Client: The target is a carrier domain-containing protein from Gammaproteobacteria, possibly just one domain of it, and the binder is an antibody Fv.

Target sequence: MGLDAVEFIISIEKHYSITLPDEDLEGLAVVGNFVVYVANACEMQNGNEIEFEEVYETVKCFLYRDFNIPANEINLKSHFVNDLGMG

Starting design: VH: EVQLVESGGGLVQPGGSLRLSCAASGFTSKNYVIHWVRQAPGKGLEWVGAIVPSLGFTNYADSVKGRFTISADTSKNTAYLQMNSLRAEDTAVYYCARLWVYGRFFSLLYWGQGTLVTVSS VL: DIQMTQSPSSLSASVGDRVTITCRASQVIDRALAWYQQKPGKAPKLLIYAADNLQSGVPSRFSGSGSGTDFTLTISSLQPEDFATYYCQQGDRISMTFGQGTKVEIK

This is the structural model for those sequences.
Amino acid sequence: MGLDAVEFIISIEKHYSITLPDEDLEGLAVVGNFVVYVANACEMQNGNEIEFEEVYETVKCFLYRDFNIPANEINLKSHFVNDLGMG
Amino acid sequence: EVQLVESGGGLVQPGGSLRLSCAASGFTSKNYVIHWVRQAPGKGLEWVGAIVPSLGFTNYADSVKGRFTISADTSKNTAYLQMNSLRAEDTAVYYCARLWVYGRFFSLLYWGQGTLVTVSS
Amino acid sequence: DIQMTQSPSSLSASVGDRVTITCRASQVIDRALAWYQQKPGKAPKLLIYAADNLQSGVPSRFSGSGSGTDFTLTISSLQPEDFATYYCQQGDRISMTFGQGTKVEIK
Repeated sequence: MGLDAVEFIISIEKHYSITLPDEDLEGLAVVGNFVVYVANACEMQNGNEIEFEEVYETVKCFLYRDFNIPANEINLKSHFVNDLGMG
Repeated sequence: EVQLVESGGGLVQPGGSLRLSCAASGFTSKNYVIHWVRQAPGKGLEWVGAIVPSLGFTNYADSVKGRFTISADTSKNTAYLQMNSLRAEDTAVYYCARLWVYGRFFSLLYWGQGTLVTVSS
Repeated sequence: DIQMTQSPSSLSASVGDRVTITCRASQVIDRALAWYQQKPGKAPKLLIYAADNLQSGVPSRFSGSGSGTDFTLTISSLQPEDFATYYCQQGDRISMTFGQGTKVEIK
């Protein structure tokens, strides 16, 4: 997992006050899988029901804000590294 | 109690079209993913596709891509499978099922009863 | 594309026998493996999730093991109600893949 991906994960963890262990992140390189995983983590860890749509918008917002990736280049099938360049 | 009920199966000629429905109830949130899984007579389970209804985002198996369209009406808690250009090999019982997530691992806990689609001359 | 290969495709066993079914993934899927039981005319029923976690209401004679690419479903003492077809499924991603199935017949 590249430095950009680590920084992104930390931002998501801080935003939602959750922990995303490295072991869980192996096969989550596709945006859609990550969104579903994060929403489930919010519910499991904090009892917070965060809608998939909100998590997806937050992911797109942070990718634009912190990594200059426009929202129109992001979809649920995007690979963080291969498609979005997060090395 | 989570329940899924498929409907709309029947007999159709090759090249024809049919629309299946999956009515869902007992959900406590809008956070769900609906999968379609089919089973040809005497054969195994084959994943067809999925929709995230709140996002309208879909995924399809290569075998149906371009011919099948999955959609949802969130106000009715119903997902749809529109099947076009049907072939004999599409003959199957079609199930809808709800994604279950444990950690990052995906499985299907809730299933409907299935609806039979027969594509025959 | 992740292929799931089950073995054997069918087996016959007596009540009380230990039954073992294997499933191999074409690539590493960690513990992202589920097992289903399906009886004739019925929808599949989830037995095991995340390789070795028993679903609520499933008898303790069922167990799962494995990680990576090789997985096993075990029935420690086969019962008459266990006559069914069993499927593995990779759950590493939303686009799922099933094994071809293993039919268990009671002698």

Where is the site?

Consultant: It spans helices and loops, with acidic residues such as Asp24, Glu51 and Glu53, hydrophobic ones such as Val36, Phe52 and Leu76, and the basic Lys77. Target residues have no prefix, H: and L: mark the heavy and light chains, and numbering is sequential along each chain. All structures and binding effects here are model predictions, so experiments might show otherwise. Each step is compared with the template, the best design so far.

Client: What does H:Thr28Tyr + H:Asn31Arg + H:Leu55Phe do?

Consultant: It is expected to be a much weaker binder, with no reliable placement on the target. In CDR-H1, H:Thr28 only grazes Glu49, but H:Asn31 hydrogen-bonds to the backbone of Ile50 and Phe52. In CDR-H2, H:Leu55 rests against Phe52, Glu53, Tyr56 and Leu76. All the replacements are larger, so crowding is plausible, though none can be singled out.

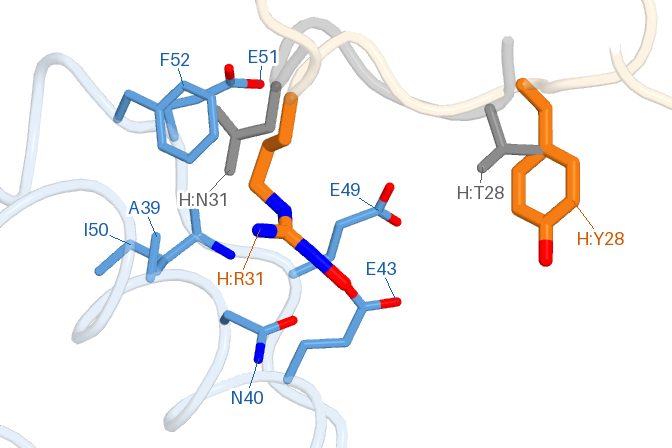
H:Asn31Arg and H:Thr28Tyr near Glu49, Ile50, Glu51 and Phe52, with old side chains gray, new ones orange and target residues blue. Throughout, dashed lines are the polar contacts of just the one model drawn; the text goes by what most predictions agree on, which may be fewer bonds.

Client: And H:Asn31Trp + H:Arg104Asn?

Consultant: Again, a much weaker binder is expected, and its position is uncertain. Tryptophan cannot mimic the small amide of H:Asn31. Asparagine may be too short to stand in for H:Arg104 of CDR-H3, which bonds to the Asp24 backbone and lies against Leu28 and Tyr37.

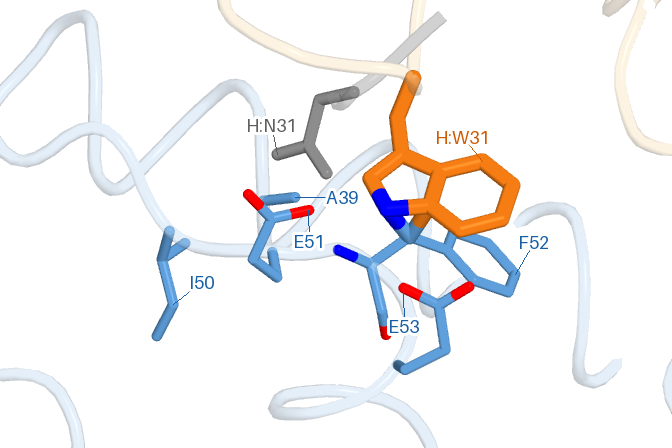
H:Asn31Trp beside Ile50, Glu51 and Phe52.

Client: What about H:Lys30Arg alone?

Consultant: Predicted binding is about the same. This CDR-H1 lysine leans on Glu51, and arginine forms a salt bridge with it. Both are long and positive, which may explain the tie. The starting design remains the template.

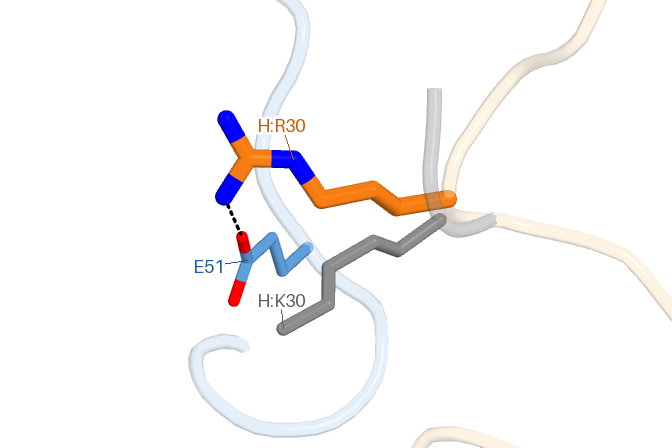
H:Lys30Arg with Glu51.

Client: How does H:Gly103Ser + L:Asp30Glu fare?

Consultant: It is expected to bind about as well, and is not kept. Glycine and serine alike only brush the target from CDR-H3, around Tyr37 and Met44. In CDR-L1, the aspartate skims Glu23, while glutamate brings its negative charge close to Asp24. Neither replacement adds an evident attraction.

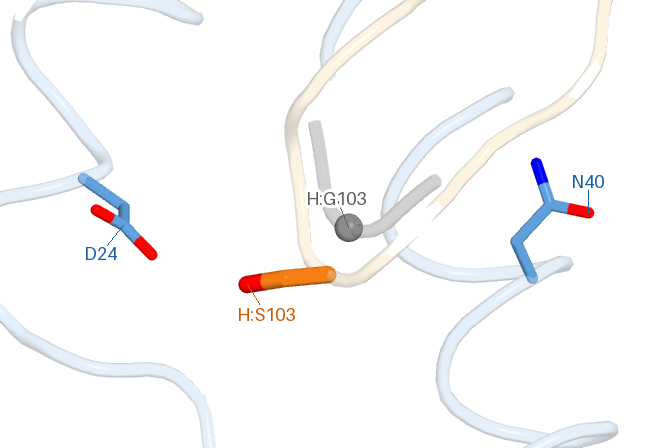
H:Gly103Ser near Asp24 and Asn40.

Client: What happens with H:Leu55Thr?

Consultant: This replacement alone gives what is expected to be a much weaker binder, without a dependable pose. Threonine is shorter, polar and branched near the backbone, so it probably cannot fill leucine's place among Phe52, Tyr56 and Leu76.

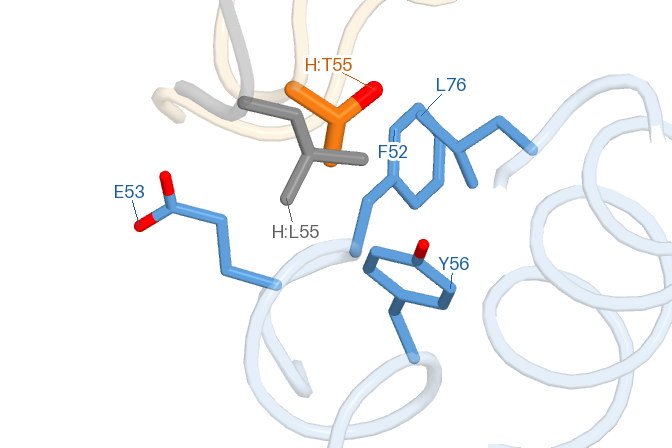
H:Leu55Thr among Phe52, Glu53, Tyr56 and Leu76.

Client: And H:Phe57Trp + H:Phe106Glu + L:Asp30His?

Consultant: That is expected to be a stronger binder, and it becomes the template. In CDR-H2, tryptophan keeps phenylalanine's contacts with Leu76 and Lys77 and extends to Gly32 and Asn33. L:His30 hydrogen-bonds to Glu26, removing a negative charge from beside an acidic stretch. In CDR-H3, however, H:Glu106 gives up the old ring's contact with Val36. H:Arg104 also gains a bond to the Glu26 backbone and leaves Leu28. The credit belongs to the combination.

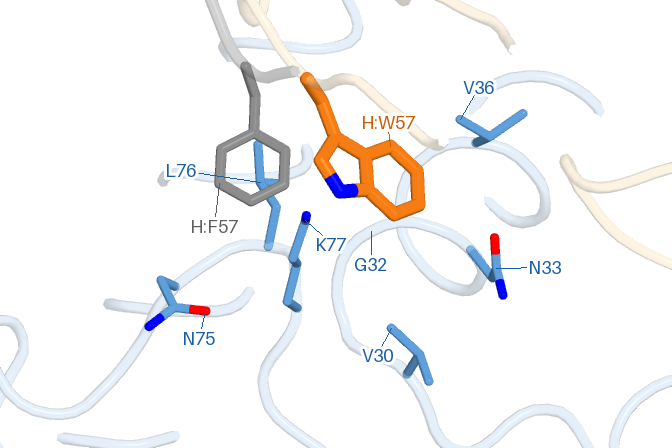
H:Phe57Trp near Gly32, Asn33, Leu76 and Lys77.

Client: What does H:Ser29Thr do?

Consultant: A much weaker binder is expected, with no trustworthy pose. H:Ser29 in CDR-H1 hydrogen-bonds to Glu49. Threonine also has a hydroxyl, so its extra methyl may disturb the bond's geometry or the loop's shape.

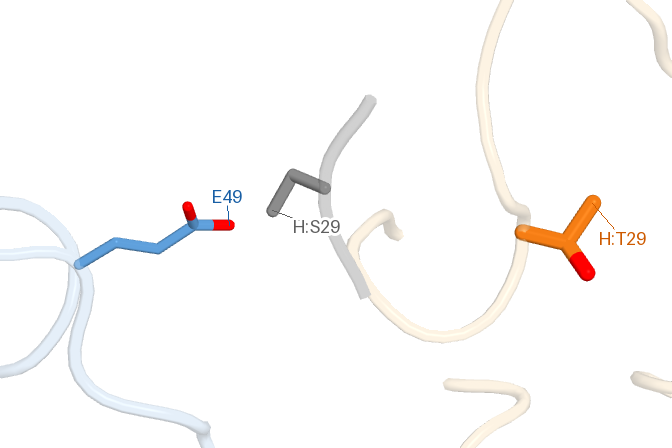
H:Ser29Thr beside Glu49, with the variant laid onto the earlier design's pose.

Client: How about H:Ser54Phe + H:Gly103Tyr?

Consultant: The pair is expected to be a much weaker binder. H:Ser54 in CDR-H2 sits against Glu53, whereas phenylalanine finds no lasting partner. H:Tyr103 does settle against Met44 and Gln45, more than glycine manages. The lost contact or a strained loop could outweigh that gain.

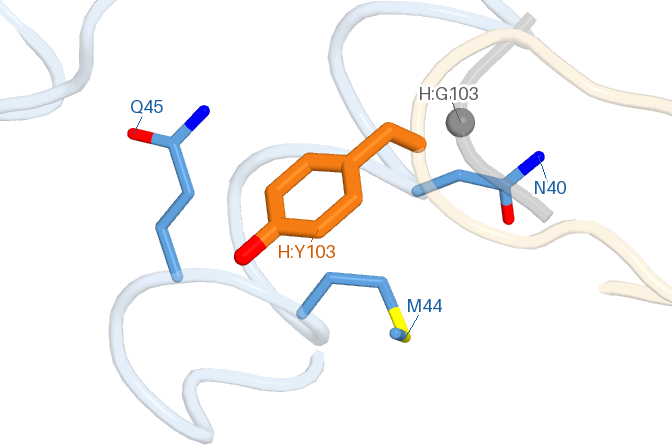
H:Gly103Tyr near Asn40, Met44 and Gln45.

Client: And H:Asn31Gly + H:Ser54Arg + L:His30Tyr?

Consultant: This too is expected to be a much weaker binder, and it cannot be placed with confidence. Glycine has no side chain to bond with the backbone of Ile50 and Phe52. The serine against Glu53 and the histidine bonded to Glu26 go as well, so the cause is unresolved.

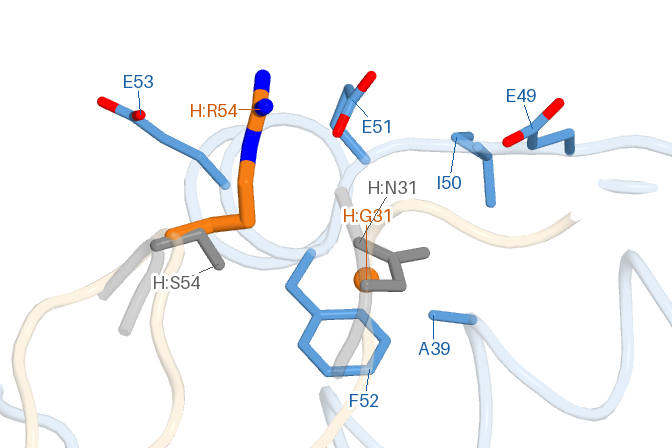
H:Asn31Gly and H:Ser54Arg near Ile50, Glu51, Phe52 and Glu53.

Client: What about H:Trp57Tyr?

Consultant: Tyrosine is expected to make a stronger binder, and this is the new template. It retains tryptophan's contacts with Gly32, Asn33, Leu76 and Lys77 and adds a hydrogen bond to Asn33, while L:Ile94 comes against Val36. A smaller ring with a hydroxyl seems to suit this partly greasy, partly polar patch.

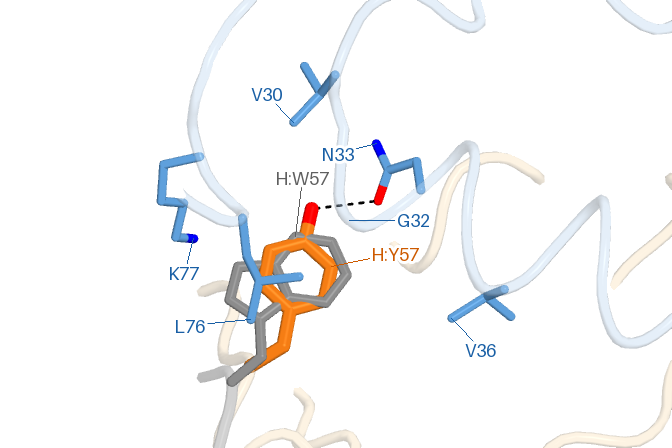
H:Trp57Tyr among Gly32, Asn33, Leu76 and Lys77.

Client: How does H:Lys30Arg + L:Arg93Phe compare?

Consultant: It is expected to be a weaker binder, so the template stays. Either residue at H:30 now forms a salt bridge with Glu51. In CDR-L3, L:Arg93 bonds to the Gly27 backbone and touches Asn33. Phenylalanine instead lies on Gly32, Asn33, Val36 and Leu76, its backbone bonding to Asn33. H:Val101 gains Val36, but H:Tyr57 loses Gly32 and its bond to Asn33, and H:Leu55 leaves Tyr56. The new ring may be competing with its neighbours.

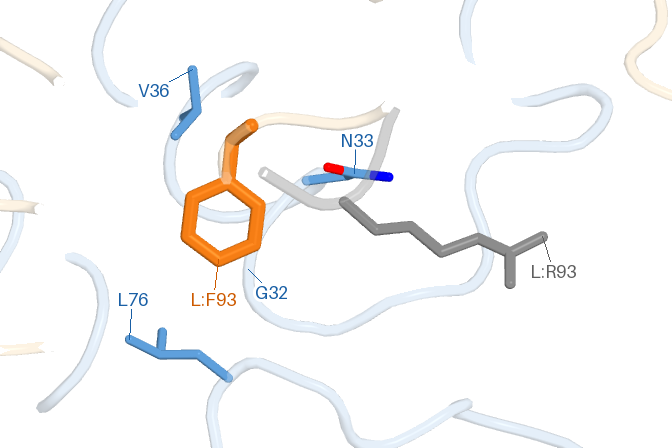
L:Arg93Phe near Gly32, Asn33, Val36 and Leu76, with the old binder laid onto the new pose.

Client: And H:Leu55Arg + H:Tyr57Phe + L:Arg93Gln?

Consultant: The expectation is a much weaker binder, with no settled pose. A charge replaces the leucine in its largely hydrophobic seat, the hydroxyl of H:Tyr57 disappears, and glutamine may not reach Gly27. Given the threonine result, H:55 is a reasonable suspect.

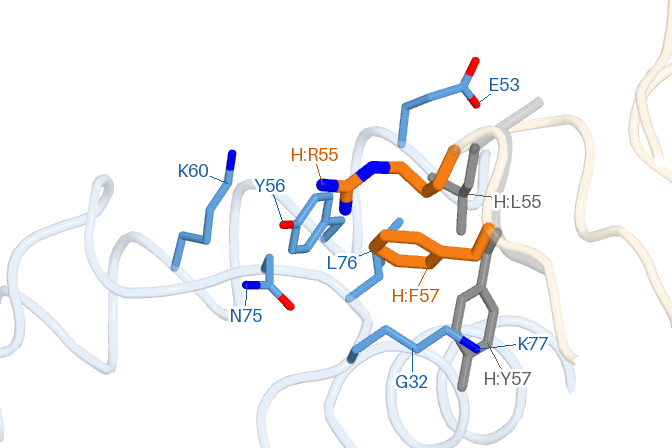
H:Leu55Arg and H:Tyr57Phe near Glu53, Tyr56, Leu76 and Lys77, with the variant laid onto the earlier design's pose.

Client: What does H:Asn59Gly do?

Consultant: It is expected to be a much weaker binder. This CDR-H2 asparagine hydrogen-bonds to Lys77, which glycine cannot reach. H:Tyr57 also parts from Lys77, and L:Ile94 from Val36, suggesting that the asparagine steadies the surrounding interface.

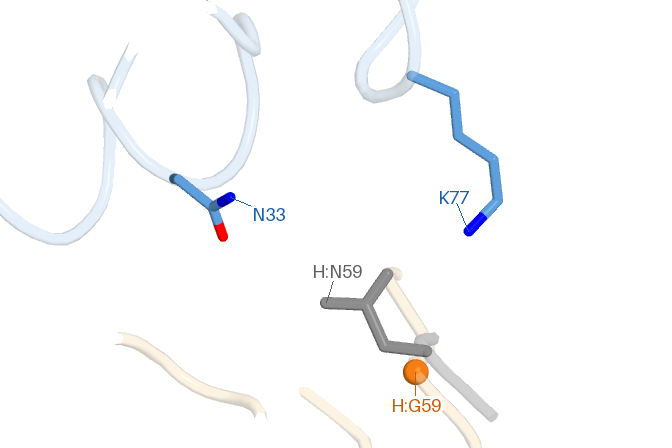
H:Asn59Gly near Asn33 and Lys77.

Client: How about H:Ser29Gly + H:Leu55Phe + H:Asn59Tyr?

Consultant: Here as well a much weaker binder is expected, and its placement is unreliable. The serine bonded to Glu49, the leucine against Phe52 and the asparagine bonded to Lys77 all change. Each position has already proved sensitive alone in the predictions, so any could be responsible.

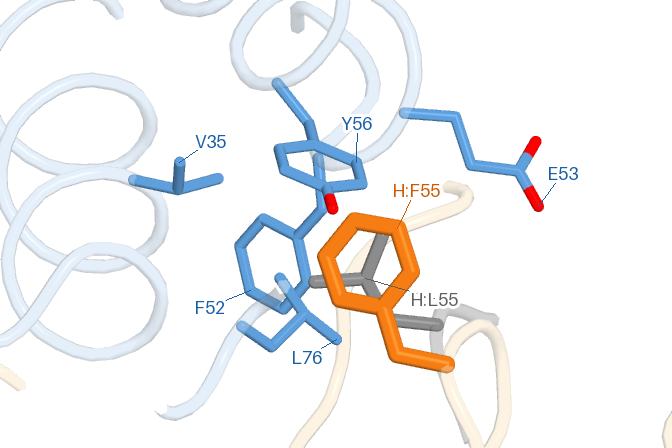
H:Leu55Phe among Phe52, Glu53, Tyr56 and Leu76.

Client: And H:Glu106Phe + L:Arg93Phe?

Consultant: Together they are expected to give a stronger binder, which becomes the template. H:Glu106 has no stable partner, while the restored phenylalanine covers Asn33 and Val36. L:Phe93 again trades arginine's bond to Gly27 for a seat on Gly32, Asn33, Val36 and Leu76, with a backbone bond to Asn33. The pose shifts: H:Arg104 regains Leu28 and L:Asp92 meets Asn33, while H:Leu55 leaves Phe52 and Tyr56, and H:Tyr57 leaves Gly32. Since L:Phe93 does not help alongside H:Arg30, the two rings may work together around Val36, though neither is tested alone.

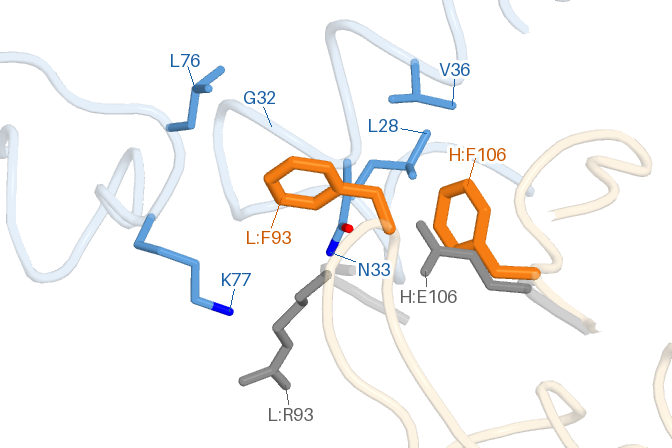
L:Arg93Phe and H:Glu106Phe around Asn33, Val36 and Leu76, with the old binder laid onto the new pose.

Client: What about H:Arg104Gln?

Consultant: No real change in binding is expected, and arginine stays. Glutamine preserves the hydrogen bond, now to the Glu23 backbone, and the contacts with Asp24 and Leu28, but misses Tyr37. Elsewhere H:Asn59 picks up Lys77 and H:Leu55 leaves Leu76. Reach and a hydrogen-bond donor appear to matter more here than charge.

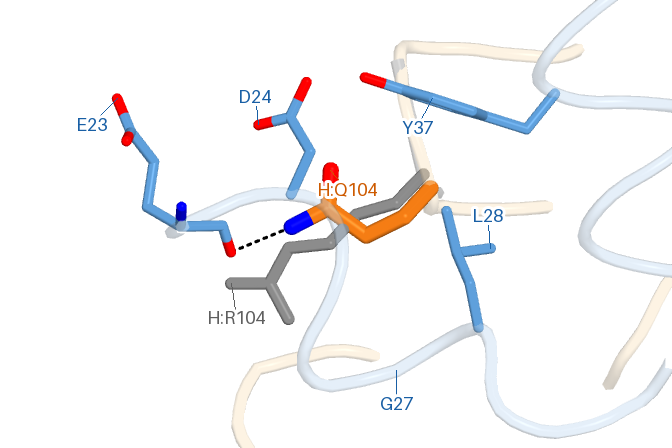
H:Arg104Gln near Glu23, Asp24, Leu28 and Tyr37.

Client: How does L:Asp92Thr fare?

Consultant: It is expected to be a much weaker binder. This CDR-L3 aspartate rests on Asn33 and forms a salt bridge with Lys77, while neutral threonine merely grazes Asn33. H:Leu55 also loses Leu76. New links from H:Lys30 to Glu51 and H:Asn59 to Lys77 do not compensate, suggesting that the charge pair with Lys77 matters.

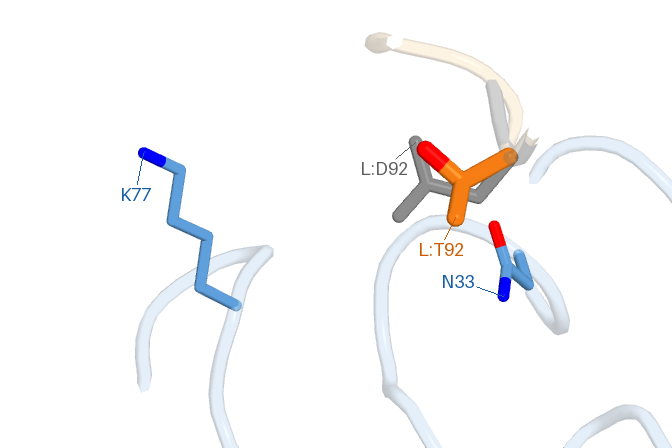
L:Asp92Thr beside Asn33 and Lys77.

Client: And H:Val52Ile + H:Tyr57Asp?

Consultant: Expected binding is essentially unchanged, so neither is kept. In CDR-H2, isoleucine touches the target's Phe52 just as valine does. Aspartate keeps Leu76 but loses tyrosine's contact with Lys77. H:Asn59 bonds to Lys77 and the H:Lys30 backbone to Glu49, while H:Leu55 leaves Leu76. The ring at H:57 may matter less now that L:Phe93 covers Gly32 and Asn33.

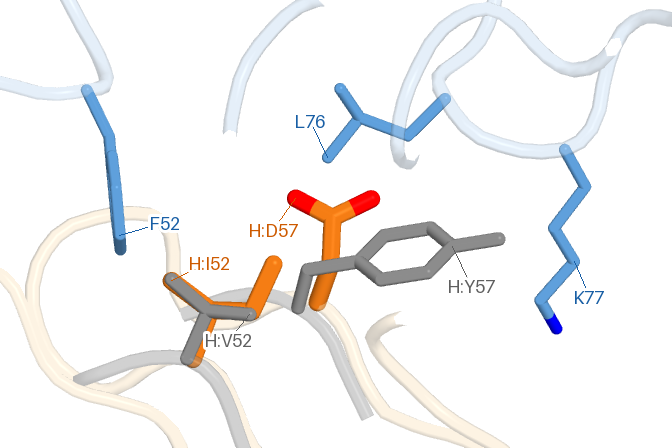
H:Tyr57Asp and H:Val52Ile near Phe52, Leu76 and Lys77.

Client: Which design is best overall?

Consultant: The template from the H:Glu106Phe + L:Arg93Phe step. Its net changes from the start are H:Phe57Tyr + L:Asp30His + L:Arg93Phe. It is expected to be a much stronger binder than the starting design, and its interface is predicted with confidence.

Final design: VH: EVQLVESGGGLVQPGGSLRLSCAASGFTSKNYVIHWVRQAPGKGLEWVGAIVPSLGYTNYADSVKGRFTISADTSKNTAYLQMNSLRAEDTAVYYCARLWVYGRFFSLLYWGQGTLVTVSS VL: DIQMTQSPSSLSASVGDRVTITCRASQVIHRALAWYQQKPGKAPKLLIYAADNLQSGVPSRFSGSGSGTDFTLTISSLQPEDFATYYCQQGDFISMTFGQGTKVEIK

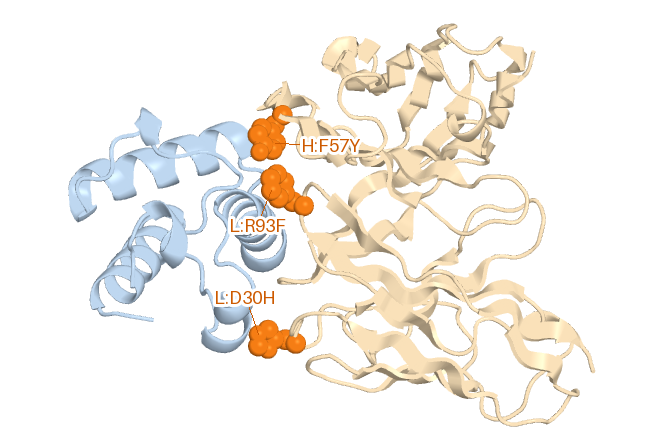
The whole final complex, with the target pale blue, the binder pale orange and side chains that differ from the start as orange spheres.

Client: So what does this target want from a binder?

Consultant: Along Glu49 to Phe52, the predictions favor small polar side chains: H:Ser29 for Glu49, and H:Asn31 for the exposed backbone, although H:31 is only ever replaced in combination. Beside them, they favor H:Leu55 against Glu53 and Leu76, and valine or perhaps isoleucine at H:52.

Around Asn33, Val36 and Leu76, they favor aromatic rings, with L:Phe93 and H:Phe106 together. Tyrosine outdoes tryptophan at H:57, though that position looks more tolerant once the other rings are present. Lys77 calls for the negative charge of L:Asp92, with H:Asn59 nearby even though its bond comes and goes. The Glu23 backbone takes a long hydrogen-bond donor at H:104, arginine or glutamine.

The predictions argue against threonine at H:29, H:55 or L:92, and against glycine at H:59. Bulky residues at H:31, H:54 and H:55 also look risky, though that evidence comes only from combined replacements.